# Side-chain replacements in a minibinder for a PKHD-type hydroxylase

Our target was the Fe2OG dioxygenase domain of the PKHD-type hydroxylase Syncc9605_1577 from Synechococcus sp.

Target sequence: KVHSLLVSRSSAGESYGWHVDNPFSRNGRRDLSFTCFLSDEDSYEGGSLMIQTGGEDTKEFRLPPGQVVLYPSSTLHCVTPVLSGDRYVCVGWIES

Starting binder sequence: SHIVVLDAKKPIDNPPEREFAEIMSEVAKEVRKTMNLGAIHKLYEKLAKSPRFQKAEKALGNQ

Predicted complex (target, then binder):
Amino acid sequence: KVHSLLVSRSSAGESYGWHVDNPFSRNGRRDLSFTCFLSDEDSYEGGSLMIQTGGEDTKEFRLPPGQVVLYPSSTLHCVTPVLSGDRYVCVGWIES
Amino acid sequence: SHIVVLDAKKPIDNPPEREFAEIMSEVAKEVRKTMNLGAIHKLYEKLAKSPRFQKAEKALGNQ
């Protein structure tokens, strides 16, 4: 069940440090997290979604509009600083 | 850690993932047309109650 679907805007100077999503919300359990990219890739700089994949490895996601990254809510992730422009994404959570 | 990238413009073998990708592609198109935070909030409220969206989330939750 999808919870807390929202659109987020990040502008120059904004970032989001390394964290895991809270496993519980007012709307239920968060088992999967997703990010759907909305901004054109060339409309902003920076603002990459970084996800820890295993050990010390990380993957960088900065996808075209309409593409989605789906990952376990227990996964460490961050958003690197937006250097210019506006990063719009749609984020949400799925209860299994 | 299992990370999945979904692109509705490419073949997706898993039916729940395909349906979810198609829905989110439609969401992205609609949100990009408005790009008004007030309108985006209203779209969110509609989508959270949408039978199609609820069907997709249930299917993903059953994987």
């Amino acid at each position: 069940k999808v919870h807390s679907l929202l659109v987020s805007r990040s502008s120059a100077g904004e970032s989001y440090g390394w964290h895991v999503d809270n496993p519980f919300s007012r709307n239920g359990r968060r088992d999967l997290s997703f990010t759907c990219f909305l901004s054109d890739e060339d409309s902003y700089e920076g603002g990459s979604l970084m996800i820890q994949t295993g050990g010390e490895d990380t993957k960088e996601f900065r996808l075209p509009p309409g593409q989605v990254v789906l990952y376990p809510s227990s996964t460490l992730h961050c958003v690197t600083p937006v250097l210019s422009g506006d990063r719009y994404v749609c984020v949400g959570w799925i209860e299994s | 850690s299992h990370i999945v990238v979904l692109d509705a413009k490419k073949p997706i073998d898993n039916p729940p993932e395909r349906e979810f990708a198609e829905i989110m592609s439609e969401v992205a198109k609609e949100v990009r047309k408005t790009m008004n935070l007030g309108a985006i909030h209203k779209l969110y409220e509609k989508l959270a109650k949408s039978p199609r969206f609820q069907k997709a989330e249930k299917a993903l939750g059953n994987q």

All structures here were computed, so take every effect on binding as a prediction rather than a measurement.

## 1. I to H at position 3

Our first candidate, with I to H at binder position 3, was predicted to bind about as well as its parent, the starting sequence. In this loop, isoleucine had rested against target I51 and F61. Histidine kept only F61, which apparently sufficed. The replacement was not retained.

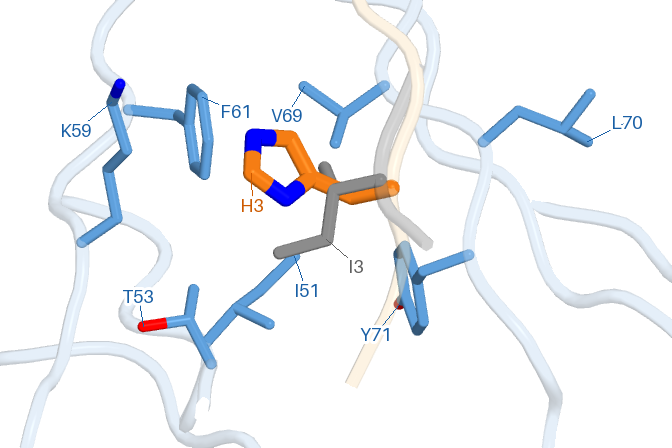
I to H at position 3 near target I51 and F61, with the old side chain gray, the new one orange and target residues blue. In every panel, a dashed line is a polar contact in that particular model; some don't hold up in repeat predictions, and the text doesn't count them.

## 2. M to S at position 24

When M to S at position 24 was introduced, predicted binding weakened sharply. Methionine had reached from the first helix to target F34, C36 and V68. The candidate could not be placed reliably, perhaps because small, polar serine left that hydrophobic patch uncovered.

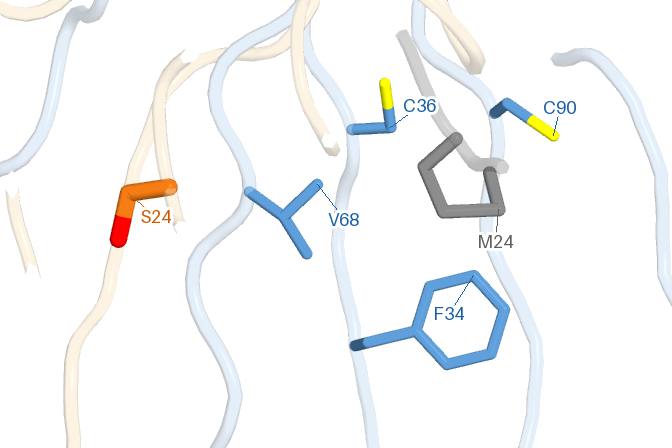
M to S at position 24, overlaid on the parent's pose, with target F34, C36 and V68.

## 3. F to L at position 20

With F to L at position 20, modeled engagement with the target remained steady. Phenylalanine, also in the first helix, had touched target F34 and I94, whereas leucine touched F34 and L70. Another hydrophobic side chain could apparently serve here, though the parent sequence stayed unchanged.

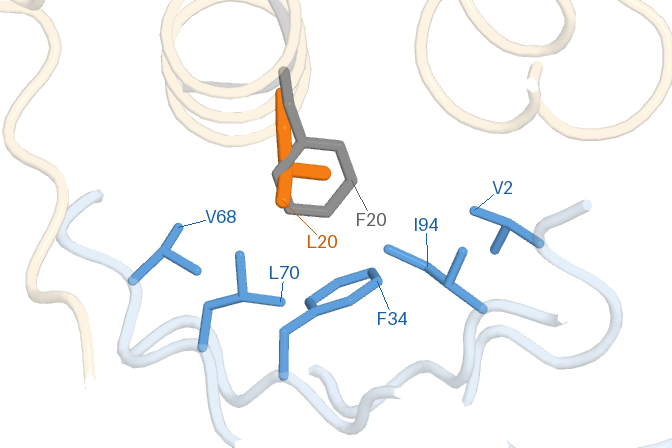
F to L at position 20, with target F34, L70 and I94.

## 4. D to H at position 7

Against the parent sequence, D to H at position 7 lost on predicted affinity. The loop aspartate had hydrogen-bonded to target Q67, while histidine merely lay against it. That loss may have outweighed a new contact between binder Y44 and target H3.

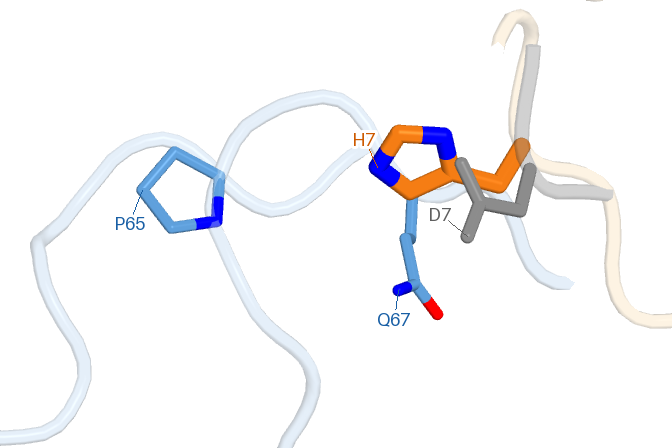
D to H at position 7, with target P65 and Q67.

## 5. F to Y at position 20, E to N at position 57

After F to Y at position 20 and E to N at position 57, computed affinity was far lower, and no dependable binding arrangement emerged. Tyrosine may have pushed a hydroxyl toward hydrophobic target F34 and I94, or the shorter asparagine may have lost glutamate's hold on target K1 and V2. Neither replacement was tested alone.

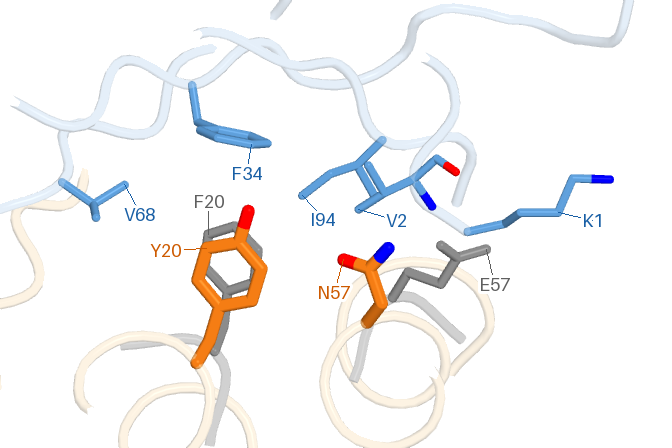
F to Y at position 20 and E to N at position 57, with target K1, V2, F34 and I94.

## 6. E to Q at position 57

Next came E to Q at position 57, which enhanced predicted binding. This third-helix residue left target K1 and V2 and hydrogen-bonded to the backbone of target W93. An amide can donate hydrogen bonds where a carboxylate cannot, which may explain the switch. The second helix also gained contacts with target V7, R9 and Y88, although the first lost some packing. This candidate became the parent sequence.

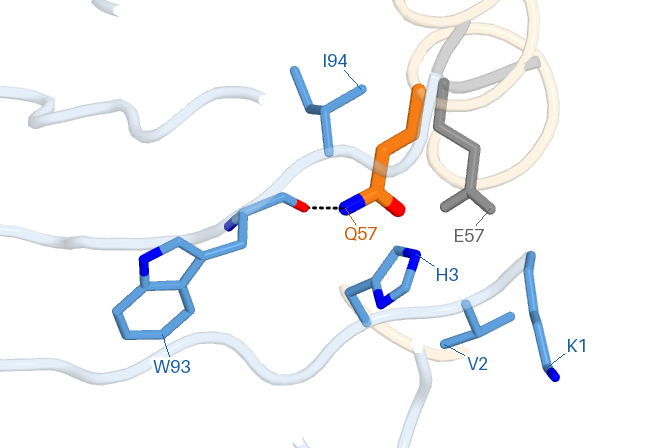
E to Q at position 57, with target K1, V2 and W93.

## 7. S to Q at position 1, V to A at position 31

The candidate with S to Q at position 1 and V to A at position 31 was a stronger predicted binder. Glutamine lost serine's backbone pairing with target T53, but kept the hydrogen bond to target T75 and lay against both. Alanine, like valine, touched target L38 from the first helix. Either longer reach or reduced bulk could have helped, and both replacements entered the parent sequence.

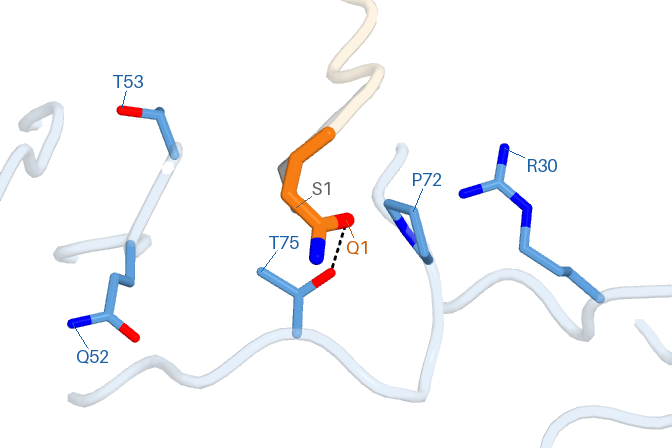
S to Q at position 1, with target T53 and T75.

## 8. M to I at position 24, M to Y at position 35

When M to I at position 24 and M to Y at position 35 were introduced, modeled binding weakened. Isoleucine kept methionine's partners, though its branched shape may have fitted less well. The loop tyrosine gained hydrogen bonds to the backbone of target L38 and D40 but stopped nestling against L38. Extra hydrogen bonds, then, guaranteed nothing.

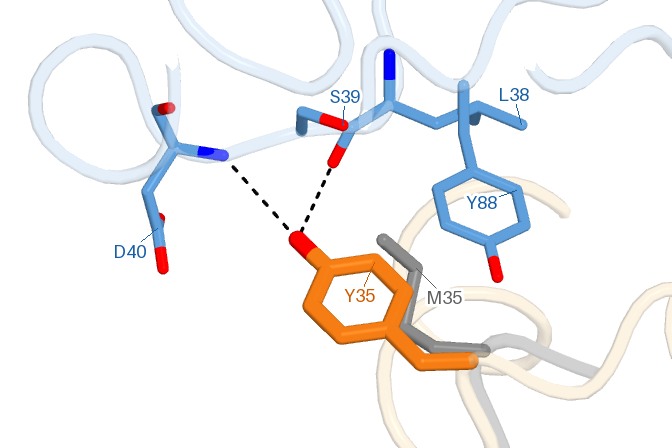
M to Y at position 35, with target L38, S39, D40 and Y88.

## 9. F to D at position 20

With F to D at position 20, predicted engagement faded drastically, leaving no trustworthy placement. Recall that leucine had been tolerated here. Aspartate probably differed because burying a charge against target F34 and I94 is costly.

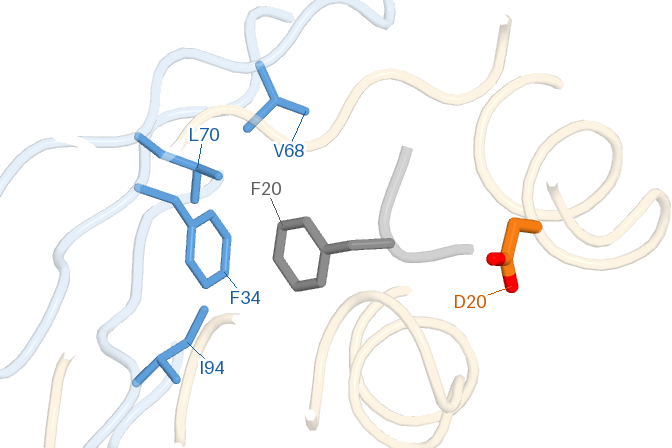
F to D at position 20, overlaid on the parent's pose, with target F34 and I94.

## 10. V to F at position 27

Against the parent sequence, V to F at position 27 roughly tied on predicted affinity and was not kept. Valine had made no lasting target contact from the first helix. The larger ring reached target C90, but binder M24 lost target F34, possibly canceling the gain.

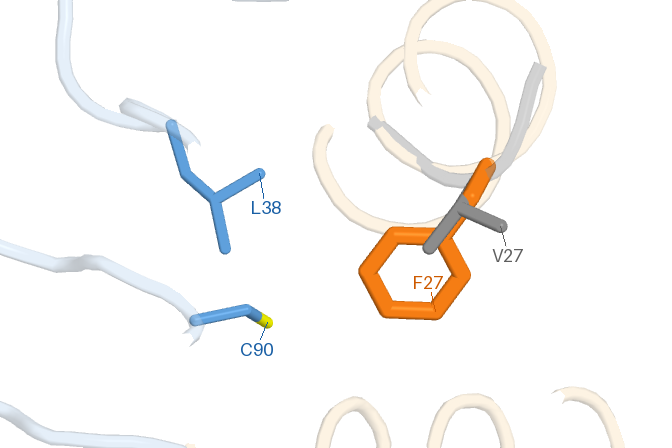
V to F at position 27, with target L38 and C90.

## 11. Y to A at position 44, Q to E at position 57

After Y to A at position 44 and Q to E at position 57, computed affinity was about the same. The second-helix tyrosine had touched target L5, L6 and C90 and bonded to the V91 backbone, while alanine only grazed target L5 and V7. Glutamate traded the bond to target W93 for contact with I94. The contacts did not explain the tie, and neither replacement stayed.

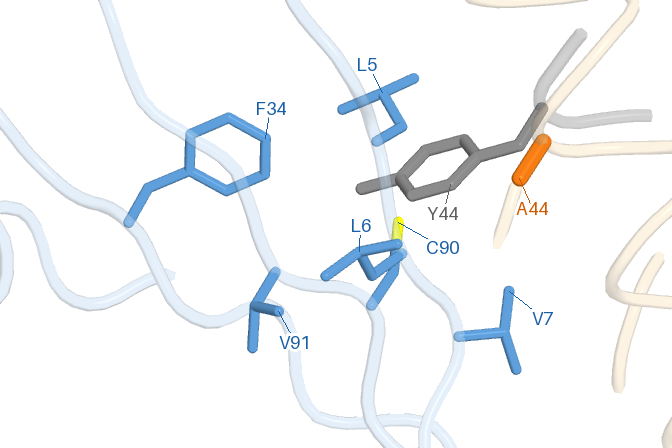
Y to A at position 44, with target L5, L6, C90 and V91.

## 12. H to Q at position 41

Next was H to Q at position 41, which left predicted binding essentially unaffected and was not retained. Histidine had brushed target V7 from the second helix, whereas glutamine hydrogen-bonded to the backbone of target L5 and V7. Those bonds may only have replaced bonds to water.

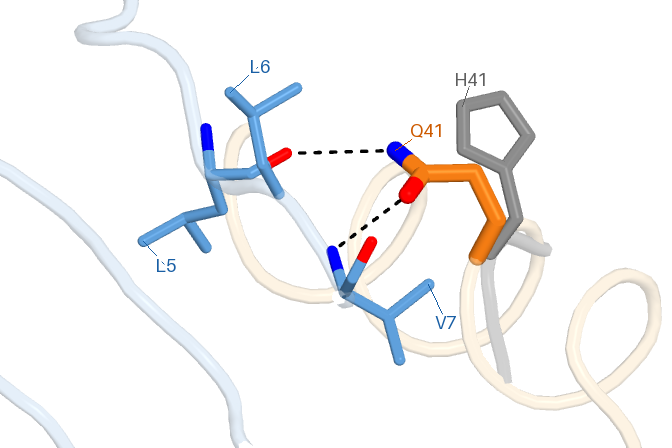
H to Q at position 41, with target L5, L6 and V7.

## 13. V to F at position 27, H to Q at position 41

Combining V to F at position 27 with H to Q at position 41 gave an about equally effective binder in the predictions. Phenylalanine again reached target C90, and glutamine bonded to target L5 and V7. Neutral apart, they were neutral together, and the parent sequence stood.

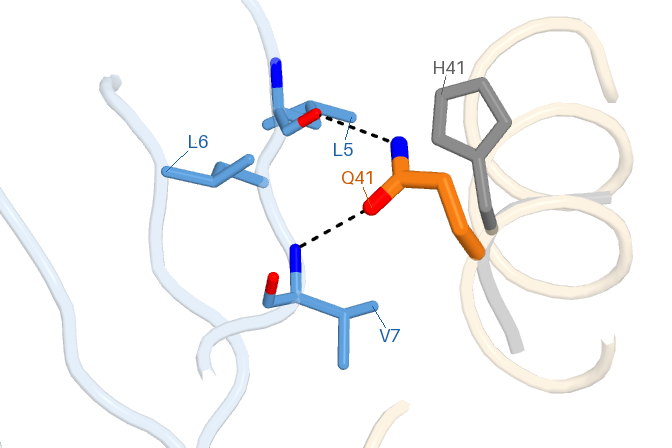
H to Q at position 41 in the combined candidate, with target L5, L6 and V7.

## 14. H to Q at position 41, Y to A at position 44

When H to Q at position 41 and Y to A at position 44 were introduced, modeled binding stayed about the same. Glutamine touched target V7 without its earlier hydrogen bonds, so those could not have compensated for tyrosine's lost contacts. Neither replacement was kept.

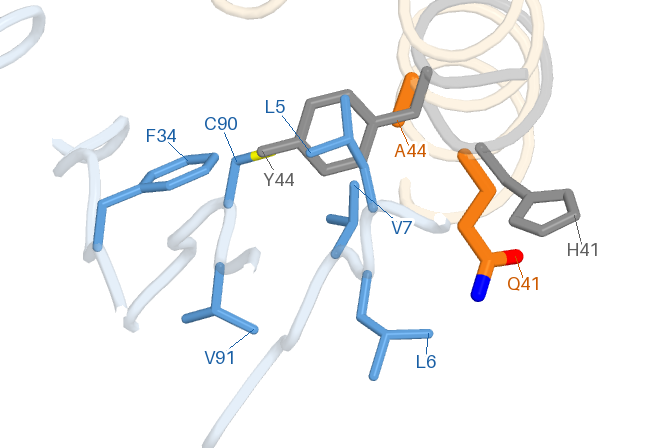
H to Q at position 41 and Y to A at position 44, with target L5, V7 and C90.

## 15. Y to A at position 44

With Y to A at position 44 alone, predicted engagement held steady. The ring's contacts largely vanished, but others appeared, including binder I40 with target L38 and binder F53 with target F34. Such readjustment may have made tyrosine dispensable, although it remained in the parent sequence.

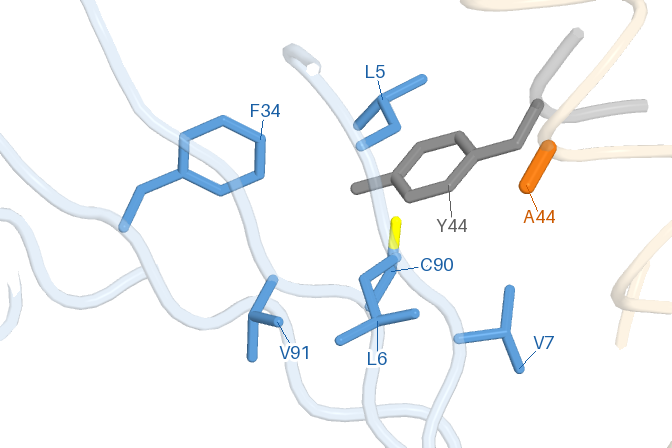
Y to A at position 44, with target L5, V7, F34 and C90.

## 16. S to L at position 25, L to Q at position 37

Against the parent sequence, S to L at position 25 with L to Q at position 37 lost on predicted affinity. Position 25 skimmed target G66 either way. At 37, in the second helix, glutamine bonded to the backbone of target L5 and V7 but gave up leucine's contacts with target R9 and Y88. That lost packing was a plausible but unproven cause.

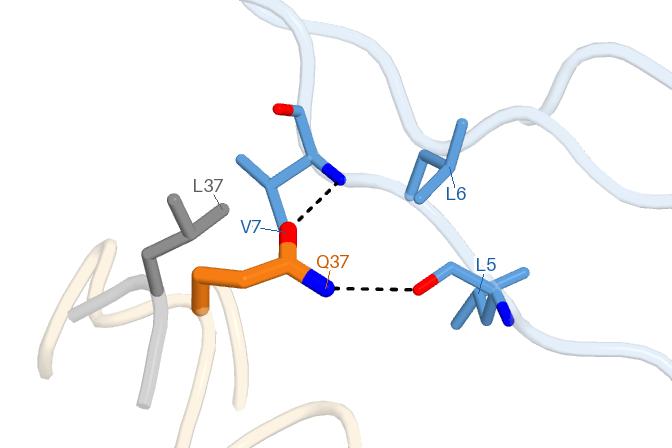
L to Q at position 37, with the parent overlaid on the new pose, near target L5 and V7.

## 17. D to N at position 7, L to K at position 47

After D to N at position 7 and L to K at position 47, computed affinity was about the same, and neither was kept. Position 47 lost only a glancing contact with target L5. Asparagine lost the hydrogen bond to target Q67, as histidine had, so that bond alone probably did not explain histidine's penalty.

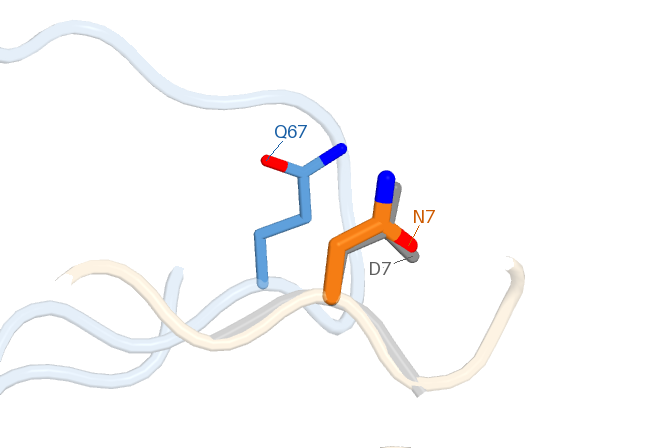
D to N at position 7, with target Q67.

## 18. A to I at position 28, L to F at position 60

This candidate carried A to I at position 28 and L to F at position 60, which greatly diminished predicted binding. In the first helix, isoleucine pressed against target C36, L38 and G66, which alanine had only grazed. In the third, phenylalanine added target L32 to leucine's partners, L70 and I94. Binder V5, R32 and M35 lost contacts, suggesting that bulk at either site displaced the binder.

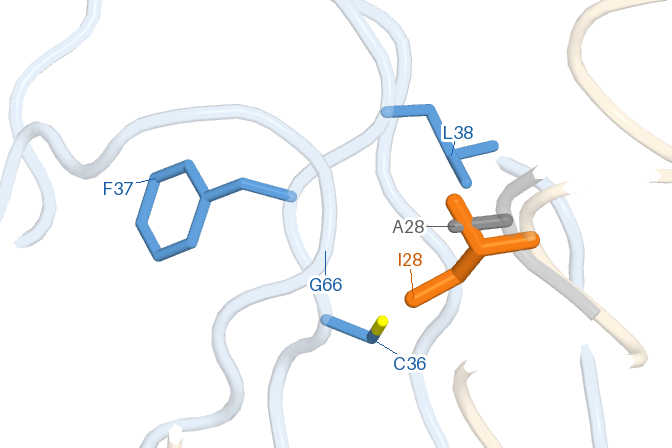
A to I at position 28, with target C36, F37, L38 and G66.

## What the predictions favored

The best design was candidate 7, predicted to bind far better than the start. It carried S to Q at position 1, V to A at position 31 and E to Q at position 57.

Final binder sequence: QHIVVLDAKKPIDNPPEREFAEIMSEVAKEARKTMNLGAIHKLYEKLAKSPRFQKAQKALGNQ

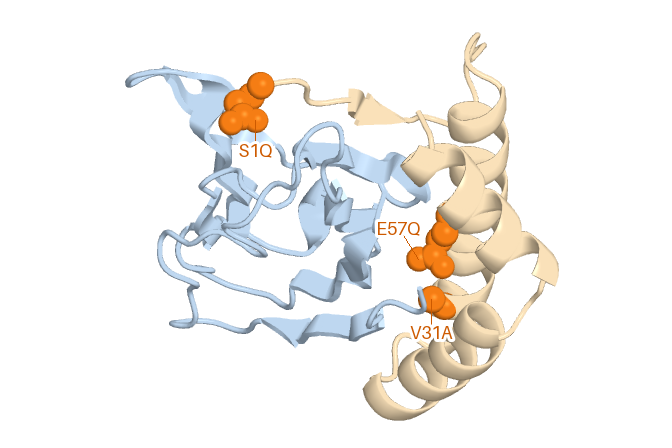
The final complex, with the target pale blue, the binder pale orange and side chains differing from the start as orange spheres.

So what did this target want? In the models, binder V4 and L6 paired their backbones with target L70 and V68, and binder R32 formed a salt bridge with target D40, though none of these was varied. The predictions favored hydrophobic side chains over the patch around target F34: phenylalanine or leucine at binder position 20 and methionine at 24. They also favored glutamine at 57, although its advantage disappeared alongside alanine at 44.

On the evidence of paired replacements, they preferred glutamine at 1 with alanine at 31, methionine at 35, leucine at 37, and no added bulk at 28 and 60 together. They disfavored aspartate at 20, serine at 24 and histidine at 7, and gave no reward for extra contacts at 27 or 41.